A helical protein surface studded with carboxylates and amides is already well served by water. A binder has to replace the hydrogen bonds it displaces, accommodate the charges and still find something to pack against. That is the problem posed by this site on a DUF2384 domain-containing protein from a Gammaproteobacteria bacterium, and the binder facing it is a nanobody. All structures and binding effects here come from a model that predicts and scores the interface, not from measurement.

The target sequence is: MVFKINKPFESERKISQSVIQVIELLGMYNAELARILGQQCGDIGELTSGQRCIKRGSNAWHQAALFIETYHLLFDYFDADSVAMYHWMRAHNKHLKGTPHLLIVDDNKLQSIHDYLCQLNQQKSQQADR

The starting nanobody is: QVQLQESGGGLVQAGGSLRLSCAASGRTKGFLQMAWFRQTPGKEREFVAAIRLYIDPPLYADSVKGRLTISRGNAKNTVSLQMNVLKPDDTAVYYCAAAYGSSLTNPDYWGQGTQVTVSS

Folding the sequences together gives this model.
């Protein structure tokens, strides 16, 4: 089951909770979140326990916001089909020349995946208008 | 099909306030951001403000910074423009726009516009 996160950027606590929720909804691990946010494994433990929040204006804030936005673009593209979303993230993509999940976690390509999903949503809407 | 409907325009005295709203309907999934533009007769349409649906802060044109505030509306796919300390120079037709991409040079959809007139 997947859902859109309500007001994820409302506060430092809300974005912190929201990005952890996105990881869970996509079936990913805390260690992968650490790589996405550019943080150490120890730092992520404090985040997931609620001891720390992602600070506004930090690189972690930018990455978390971008990741949450990417999740919502994926959600919209697949019309909330959690199985399709899961498989798309983990299948080789010819246009991206790699697996979206691994490109985001291992290759620092979150912005690229985000932009590609913007294109997919635009194309889907334009095709439906024809 | 996507339609953008502006509302809230009208006549107001200088120094006054006005709140514009824009509602998007139809096939609205996947929008990245919504924005306001304005146009005076004989001039090109100019950017006023934009809001990403999920990333803060909003973006503003320098000429309106501190006086105009774009925000997400209570209803889904709705944005508002709170216009304070209005000047005669703010007189224009205000257009709502929506885009799938991060560039606002060529938004994907436009509303019909709502007239704002600021009298001295």
């Amino acid at each position: 089951m997947v859902f859109k996160i309500n007001k994820p950027f409302e506060s430092e606590r809300k974005i912190s909770q929201s990005v952890i929720q996105v990881i869970e909804l996509l079936g990913m691990y805390n260690a992968e979140l650490a790589r996405i946010l550019g943080q150490q494994c120890g730092d992520i433990g404090e985040l997931t326990s609620g001891q720390r929040c992602i600070k506004r204006g930090s690189n972690a804030w930018h990455q978390a916001a971008l990741f949450i936005e990417t999740y919502h673009l994926l959600f919209d593209y697949f019309d909330a089909d959690s199985v399709a979303m899961y498989h798309w993230m983990r299948a080789h993509n010819k246009h991206l020349k790699g697996t979206p999940h691994l490109l985001i976690v291992d290759d620092n390509k979150l912005q690229s995946i985000h932009d590609y999903l913007c294109q997919l949503n635009q194309q889907k809407s334009q095709q439906a208008d024809r | 099909q996507v339609q953008l409907q502006e509302s809230g325009g009208g006549l107001v005295q200088a120094g006054g306030s006005l709140r514009l709203s824009c509602a998007a309907s139809g096939r609205t999934k996947g929008f990245l951001q919504m924005a306001w533009f304005r146009q005076t007769p004989g001039k090109e349409r100019e950017f006023v403000a934009a809001i990403r649906l999920y990333i803060d802060p909003p973006l503003y044109a320098d000429s309106v910074k501190g006086r105009l505030t774009i925000s997400r509306g209570n209803a889904k796919n709705t944005v508002s423009l709170q216009m304070n300390v209005l000047k005669p120079d703010d007189t224009a037709v205000y257009y709502c726009a929506a885009a799938y991409g991060s560039s606002l040079t060529n938004p994907d959809y436009w509303g019909q516009g709502t007239q704002v007139t600021v009298s001295s």

Residues are numbered sequentially along each chain, not by an antibody scheme. At the start, the nanobody's CDR1 loop touches target residues including Asp76, Asp79, Cys118 and Ala128. CDR2 lies by target Phe9 and Glu69, and CDR3 follows the target helix from Asn121 to Asp129. Each design is made from, and compared with, the best one so far, called the parent.

The substitution p.Leu32Met is predicted to impair binding severely. In the parent, CDR1 Leu32 rests against target Glu69, His114 and Cys118; with methionine, the model cannot place the nanobody reliably. Both side chains are hydrophobic, so the difference may lie in shape, with compact, branched leucine fitting better than a longer, more flexible chain.

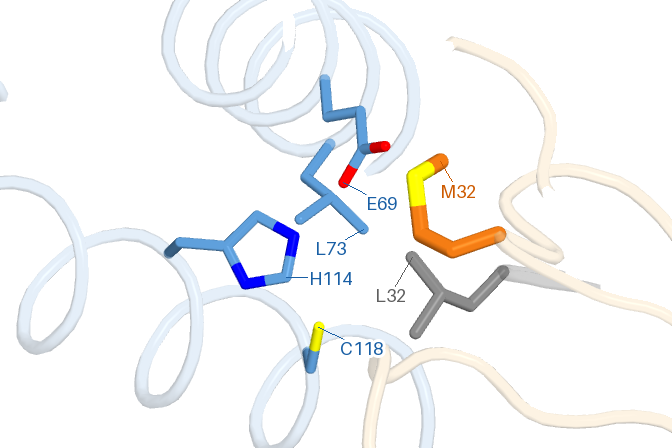
The p.Leu32Met substitution, with the old side chain in gray, the new one in orange, and target Glu69, Leu73, His114 and Cys118 in blue. Here and below, any dashes link polar atoms that lie close in one sampled model; only those that persist from model to model count as bonds in the text.

With p.Lys29Arg, the design is a far poorer predicted binder. Lys29 in CDR1 lies along target Asp76 and forms a salt bridge with Asp79. Arginine keeps the charge, yet the binding mode becomes uncertain. Its broad, flat guanidinium group may not suit a space that accepts lysine's small ammonium tip.

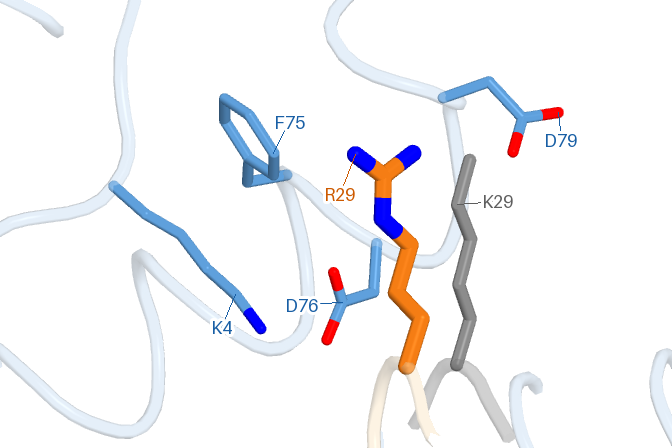
The p.Lys29Arg substitution beside target Lys4, Phe75, Asp76 and Asp79.

The predicted effect of p.Leu32Tyr is strongly negative. Leucine's packing against target Glu69, His114 and Cys118 gives way to a complex with no dependable arrangement. A rigid phenol ring needs more room than leucine, and together with the methionine result this suggests a close steric fit.

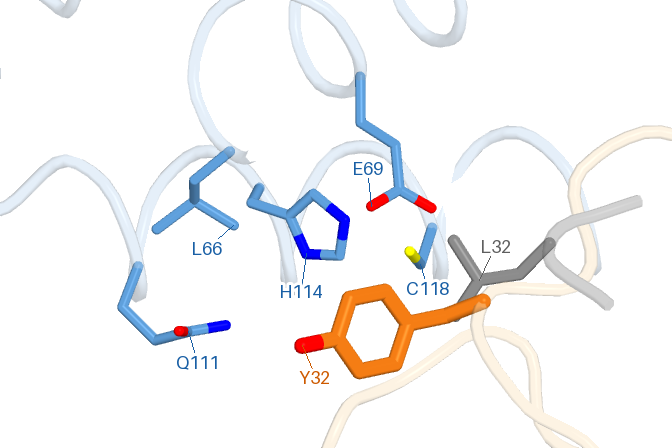
The p.Leu32Tyr substitution among target Leu66, Glu69, Gln111, His114 and Cys118.

The pair p.Lys29Arg/p.Ile55Thr is far inferior by the score. It replaces the lysine that bridges to target Asp79 and makes CDR2 position 55, which has no consistent target contact in the parent, smaller and more polar. No trustworthy pose emerges. Since arginine alone is already very damaging, the threonine's effect cannot be read.

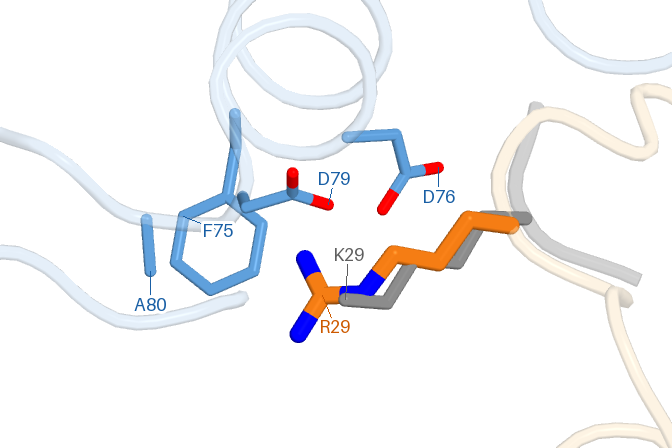
The p.Lys29Arg substitution of this pair, with target Phe75, Asp76, Asp79 and Ala80.

Combining p.Asp56Ile/p.Tyr100Arg gives a much poorer predicted binder. In the parent, CDR2 Asp56 forms a salt bridge with target Arg56, while CDR3 Tyr100 lies across target Asn121, Gln122 and Ser125 and hydrogen-bonds to that serine. One substitution removes a charge, the other exchanges an aromatic face for a flexible cation, and the docking becomes unreliable. Either or both could be responsible.

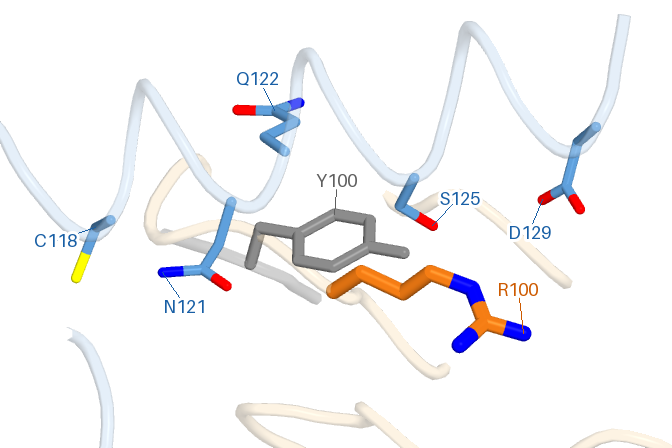
The p.Tyr100Arg substitution against target Cys118, Asn121, Gln122, Ser125 and Asp129.

For p.Tyr109Met, the predicted effect is sharply negative. Tyr109 in CDR3 hydrogen-bonds to target Ser125 and Asp129, whereas the methionine design has no well-defined placement. A tyrosine hydroxyl can both donate and accept hydrogen bonds, and a thioether is probably a poor stand-in beside these polar partners.

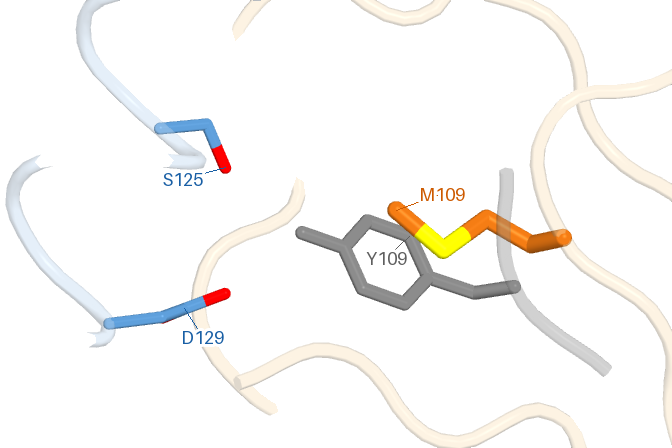
The p.Tyr109Met substitution near target Ser125 and Asp129.

Together, p.Lys29Arg/p.Gly30Asp are predicted to impair binding greatly. In the parent, the backbone of CDR1 Gly30 hydrogen-bonds to target Asp76, right beside the nanobody's Lys29 salt bridge. The new complex is too uncertain to assign contacts. Aspartate could repel target Asp76 or strain the loop, but the accompanying arginine is enough to account for a large loss.

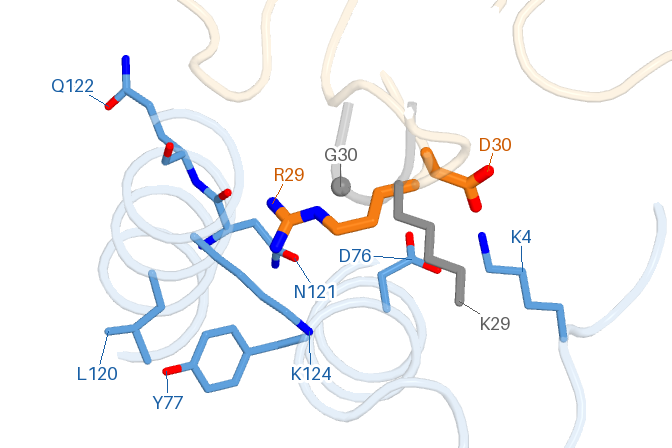
The p.Lys29Arg/p.Gly30Asp design laid onto the parent's pose, with target residues including Lys4, Asp76, Asn121 and Lys124.

The charge reversal p.Arg52Glu is much inferior by the score. Arg52 in CDR2 forms a salt bridge with target Glu69, and with glutamate there the model finds no convincing complex. In the parent's geometry two carboxylates would face each other, plausibly turning attraction into repulsion.

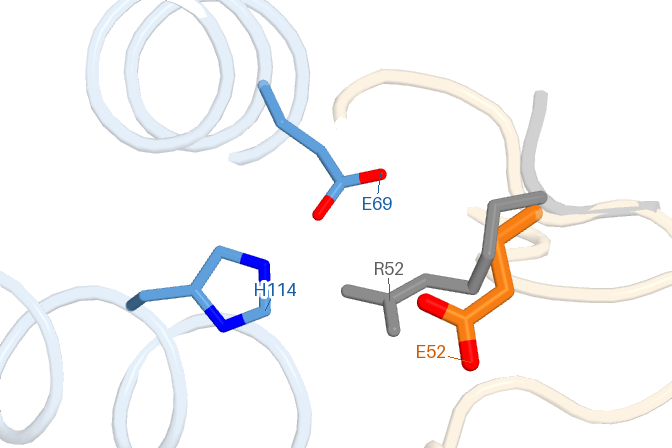
The p.Arg52Glu design laid onto the parent's pose, with target Glu69 and His114.

Introducing p.Ile55Tyr has a large negative predicted effect. CDR2 Ile55 makes no persistent contact with the target in this parent, yet tyrosine leaves the nanobody's position in doubt. The contacts do not explain this result, although the ring may simply be too bulky.

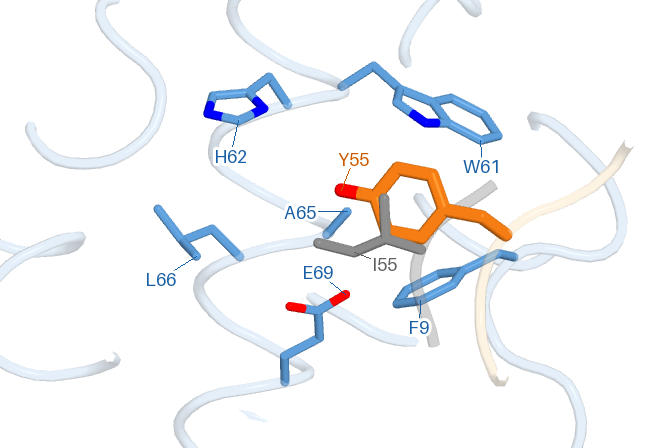
The p.Ile55Tyr substitution with target Phe9, Trp61, His62, Ala65, Leu66 and Glu69.

The design carrying p.Arg52Leu is a far poorer predicted binder. Leucine cannot reproduce arginine's salt bridge to target Glu69, and no reliable pose remains. Because a neutral residue fails as well as an acidic one, repulsion is unlikely to be the whole story: the ion pair itself appears to matter. The starting nanobody is still the parent.

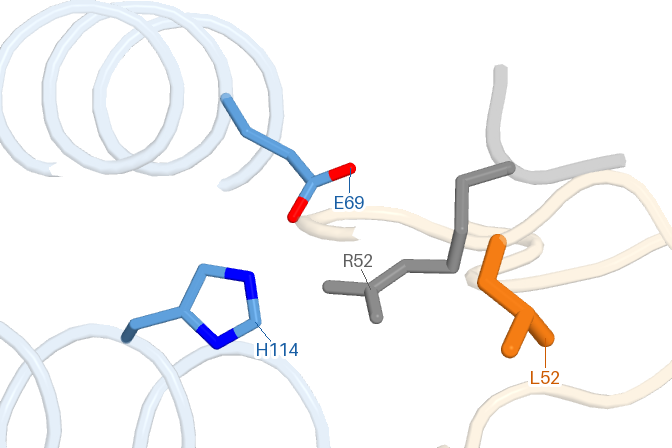
The p.Arg52Leu design superimposed on the parent's pose, with target Glu69 and His114.

The substitution p.Ser102Lys is predicted to improve binding. Ser102 in CDR3 has no regular partner on the target, whereas lysine reaches target Asp115 and forms a salt bridge. Its length and positive charge seem to recruit an unused carboxylate without giving up an existing contact. Lys102 is carried forward in the new parent.

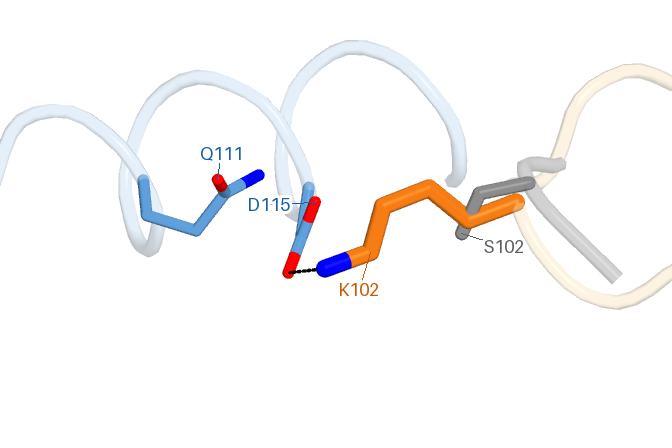
The p.Ser102Lys substitution beside target Gln111 and Asp115.

On that background, p.Tyr54Ser/p.Thr105Ser is far superior by the score. CDR2 Tyr54 hydrogen-bonds to target Lys4 and packs against Phe9, Glu69 and His72. Serine gives up the first two partners, stays against Glu69 and His72, and gains a hydrogen bond to the histidine. Nanobody Leu32 also loses touch with target His114, while CDR3 position 105 has no stable contact before or after. The smaller residue at 54 may let CDR2 sit more comfortably on the helix, though this design alone cannot divide the credit. Both substitutions pass into the parent.

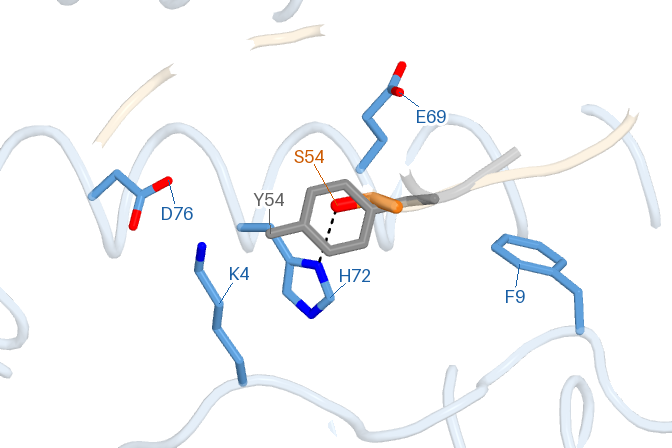
The p.Tyr54Ser substitution among target Lys4, Phe9, Glu69, His72 and Asp76.

The reversion p.Ser54Tyr has a strongly negative predicted effect. Tyrosine regains target Lys4 and Phe9, and nanobody Leu32 again meets target His114, but the hydrogen bond to target His72 disappears. Because the nanobody keeps Ser105, this comparison isolates position 54 and points to its serine as the main source of the preceding gain. Touching more of the target apparently counts for less here than a small, well-placed hydroxyl, and the parent retains Ser54.

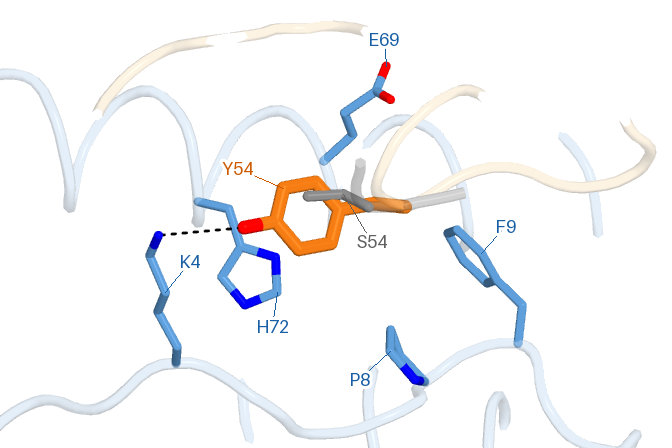
The p.Ser54Tyr substitution with target Lys4, Pro8, Phe9, Glu69 and His72.

With p.Gly30Thr, predicted binding is badly impaired. Glycine's backbone hydrogen bond to target Asp76 is part of the parent's interface, but the threonine design cannot be docked with confidence. A beta-branched side chain could crowd the target or restrict the backbone angles that present this bond. Either would also fit the earlier design containing aspartate here.

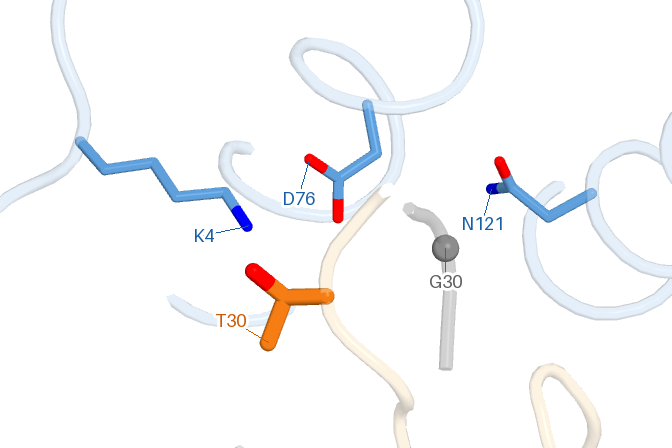
The p.Gly30Thr design laid onto the parent's pose, with target Lys4, Asp76 and Asn121.

Making p.Asp108Asn yields a much poorer predicted binder. Asp108 in CDR3 hydrogen-bonds to target Gln122, and with asparagine the pose is no longer credible. The two residues are nearly the same size, but the amide removes the charge and replaces an acceptor oxygen with a donor group. That may weaken the bond to the glutamine or alter the loop's shape.

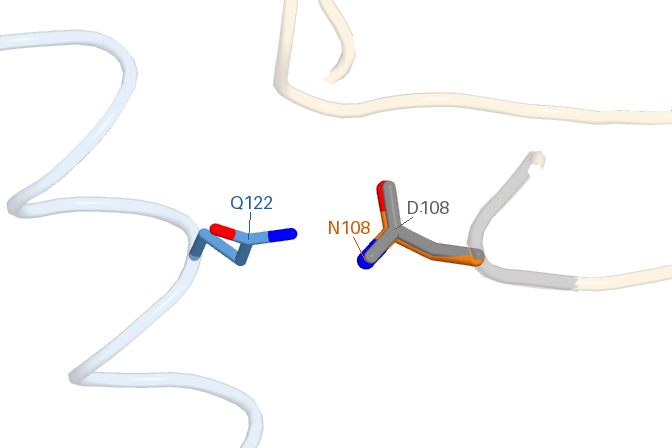
The p.Asp108Asn design superimposed on the parent's pose, beside target Gln122.

Tried on the current parent, p.Leu32Met is far inferior by the score. Leu32 now nestles against target Glu69 and Cys118 without His114, yet methionine again leaves the complex unresolved. The preference for leucine holds in both backgrounds, which strengthens the inference that its shape matters.

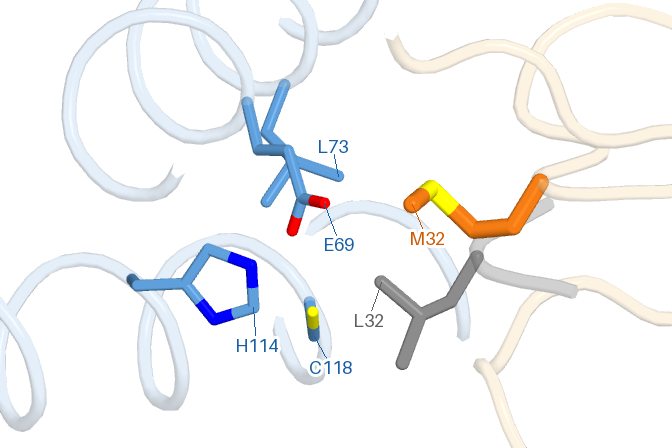
The p.Leu32Met substitution with target Glu69, Leu73, His114 and Cys118.

The predicted effect of p.Arg27Lys is heavily negative. In this parent, CDR1 Arg27 simply leans on target Ala128, without the starting design's hydrogen bond to that residue's backbone or its salt bridge to target Asp129. Lysine keeps the charge but produces no secure placement. So modest a contact does not readily explain the loss, though the flat guanidinium may pack better or help organize the loop.

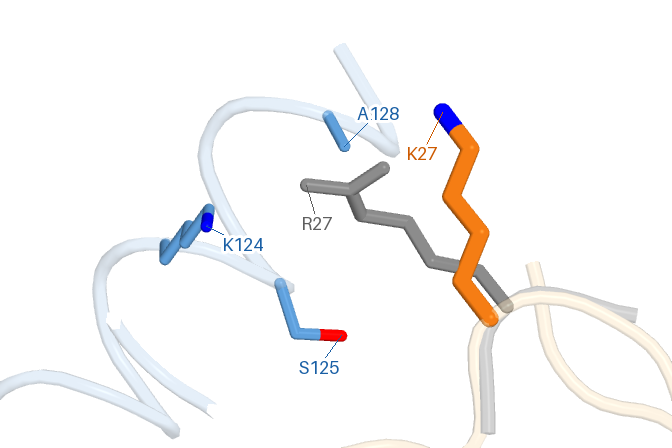
The p.Arg27Lys design laid onto the parent's pose, with target Lys124, Ser125 and Ala128.

The substitution p.Lys29Tyr is predicted to impair binding drastically. Lysine runs past target Asp76 to pair with Asp79, whereas tyrosine brings a bulky, neutral ring to that acidic patch, and the binding mode becomes indeterminate. Read alongside the arginine result, this suggests that the position needs both a positive charge and a slender side chain.

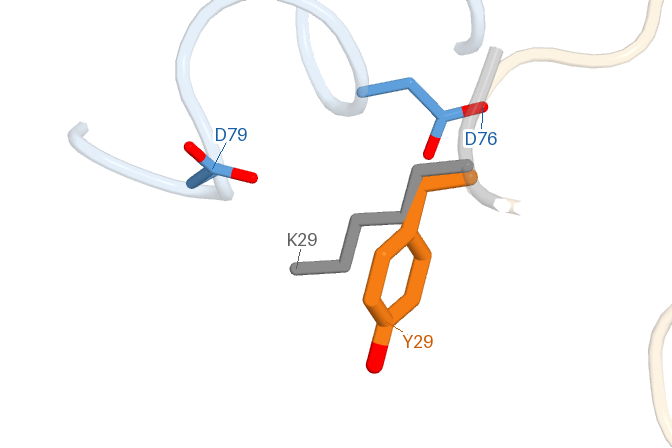
The p.Lys29Tyr substitution beside target Asp76 and Asp79.

The best design overall carries p.Tyr54Ser/p.Ser102Lys/p.Thr105Ser. It is a far better predicted binder than the starting nanobody, and its interface is modelled with confidence.

Its sequence is: QVQLQESGGGLVQAGGSLRLSCAASGRTKGFLQMAWFRQTPGKEREFVAAIRLSIDPPLYADSVKGRLTISRGNAKNTVSLQMNVLKPDDTAVYYCAAAYGKSLSNPDYWGQGTQVTVSS

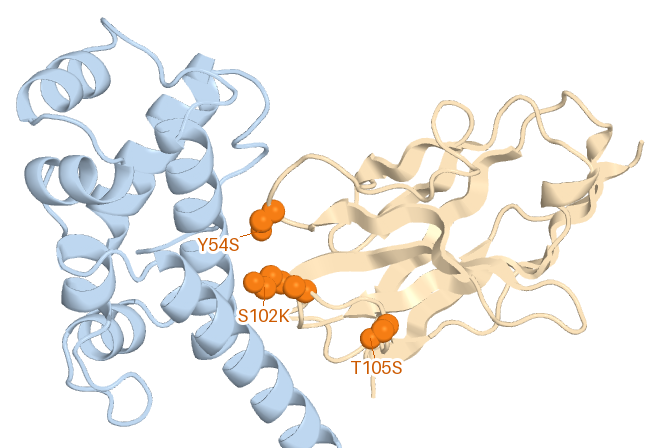
The whole final complex, with the target in pale blue, the nanobody in pale orange and the side chains of p.Tyr54Ser/p.Ser102Lys/p.Thr105Ser as orange spheres.

The predictions favor a binder that meets this target's carboxylates with well-placed positive charges: Lys29 for target Asp79, Arg52 for target Glu69 and Lys102 for target Asp115. Among these charges they favor compact residues. Gly30 offers its backbone to target Asp76, Leu32 fits against target Glu69 and Cys118, and Ser54 hydrogen-bonds to target His72. In the final complex, nanobody Ile55 also packs against target Ala65 and Glu69.

Along the target's last helix, the favored side chains provide flat surfaces and hydrogen bonds. Tyr100 covers target Asn121, Gln122 and Ser125, although it is never substituted alone. Asp108 engages target Gln122, Tyr109 bonds to target Ser125 and Asp129, and Arg27 rests on target Ala128. The nanobody's Ser105 has no demonstrated role.

The predictions argue against aromatic bulk at nanobody positions 29, 32, 54 and 55, a side chain at 30, loss of the charge at 52 or 108, and loss of the phenol at 109. Even exchanging lysine and arginine at 27 or 29, or replacing Leu32 with methionine, is costly in the model. What it favors is keeping those side chains as they are, with a small hydroxyl at 54 and a long cation at 102.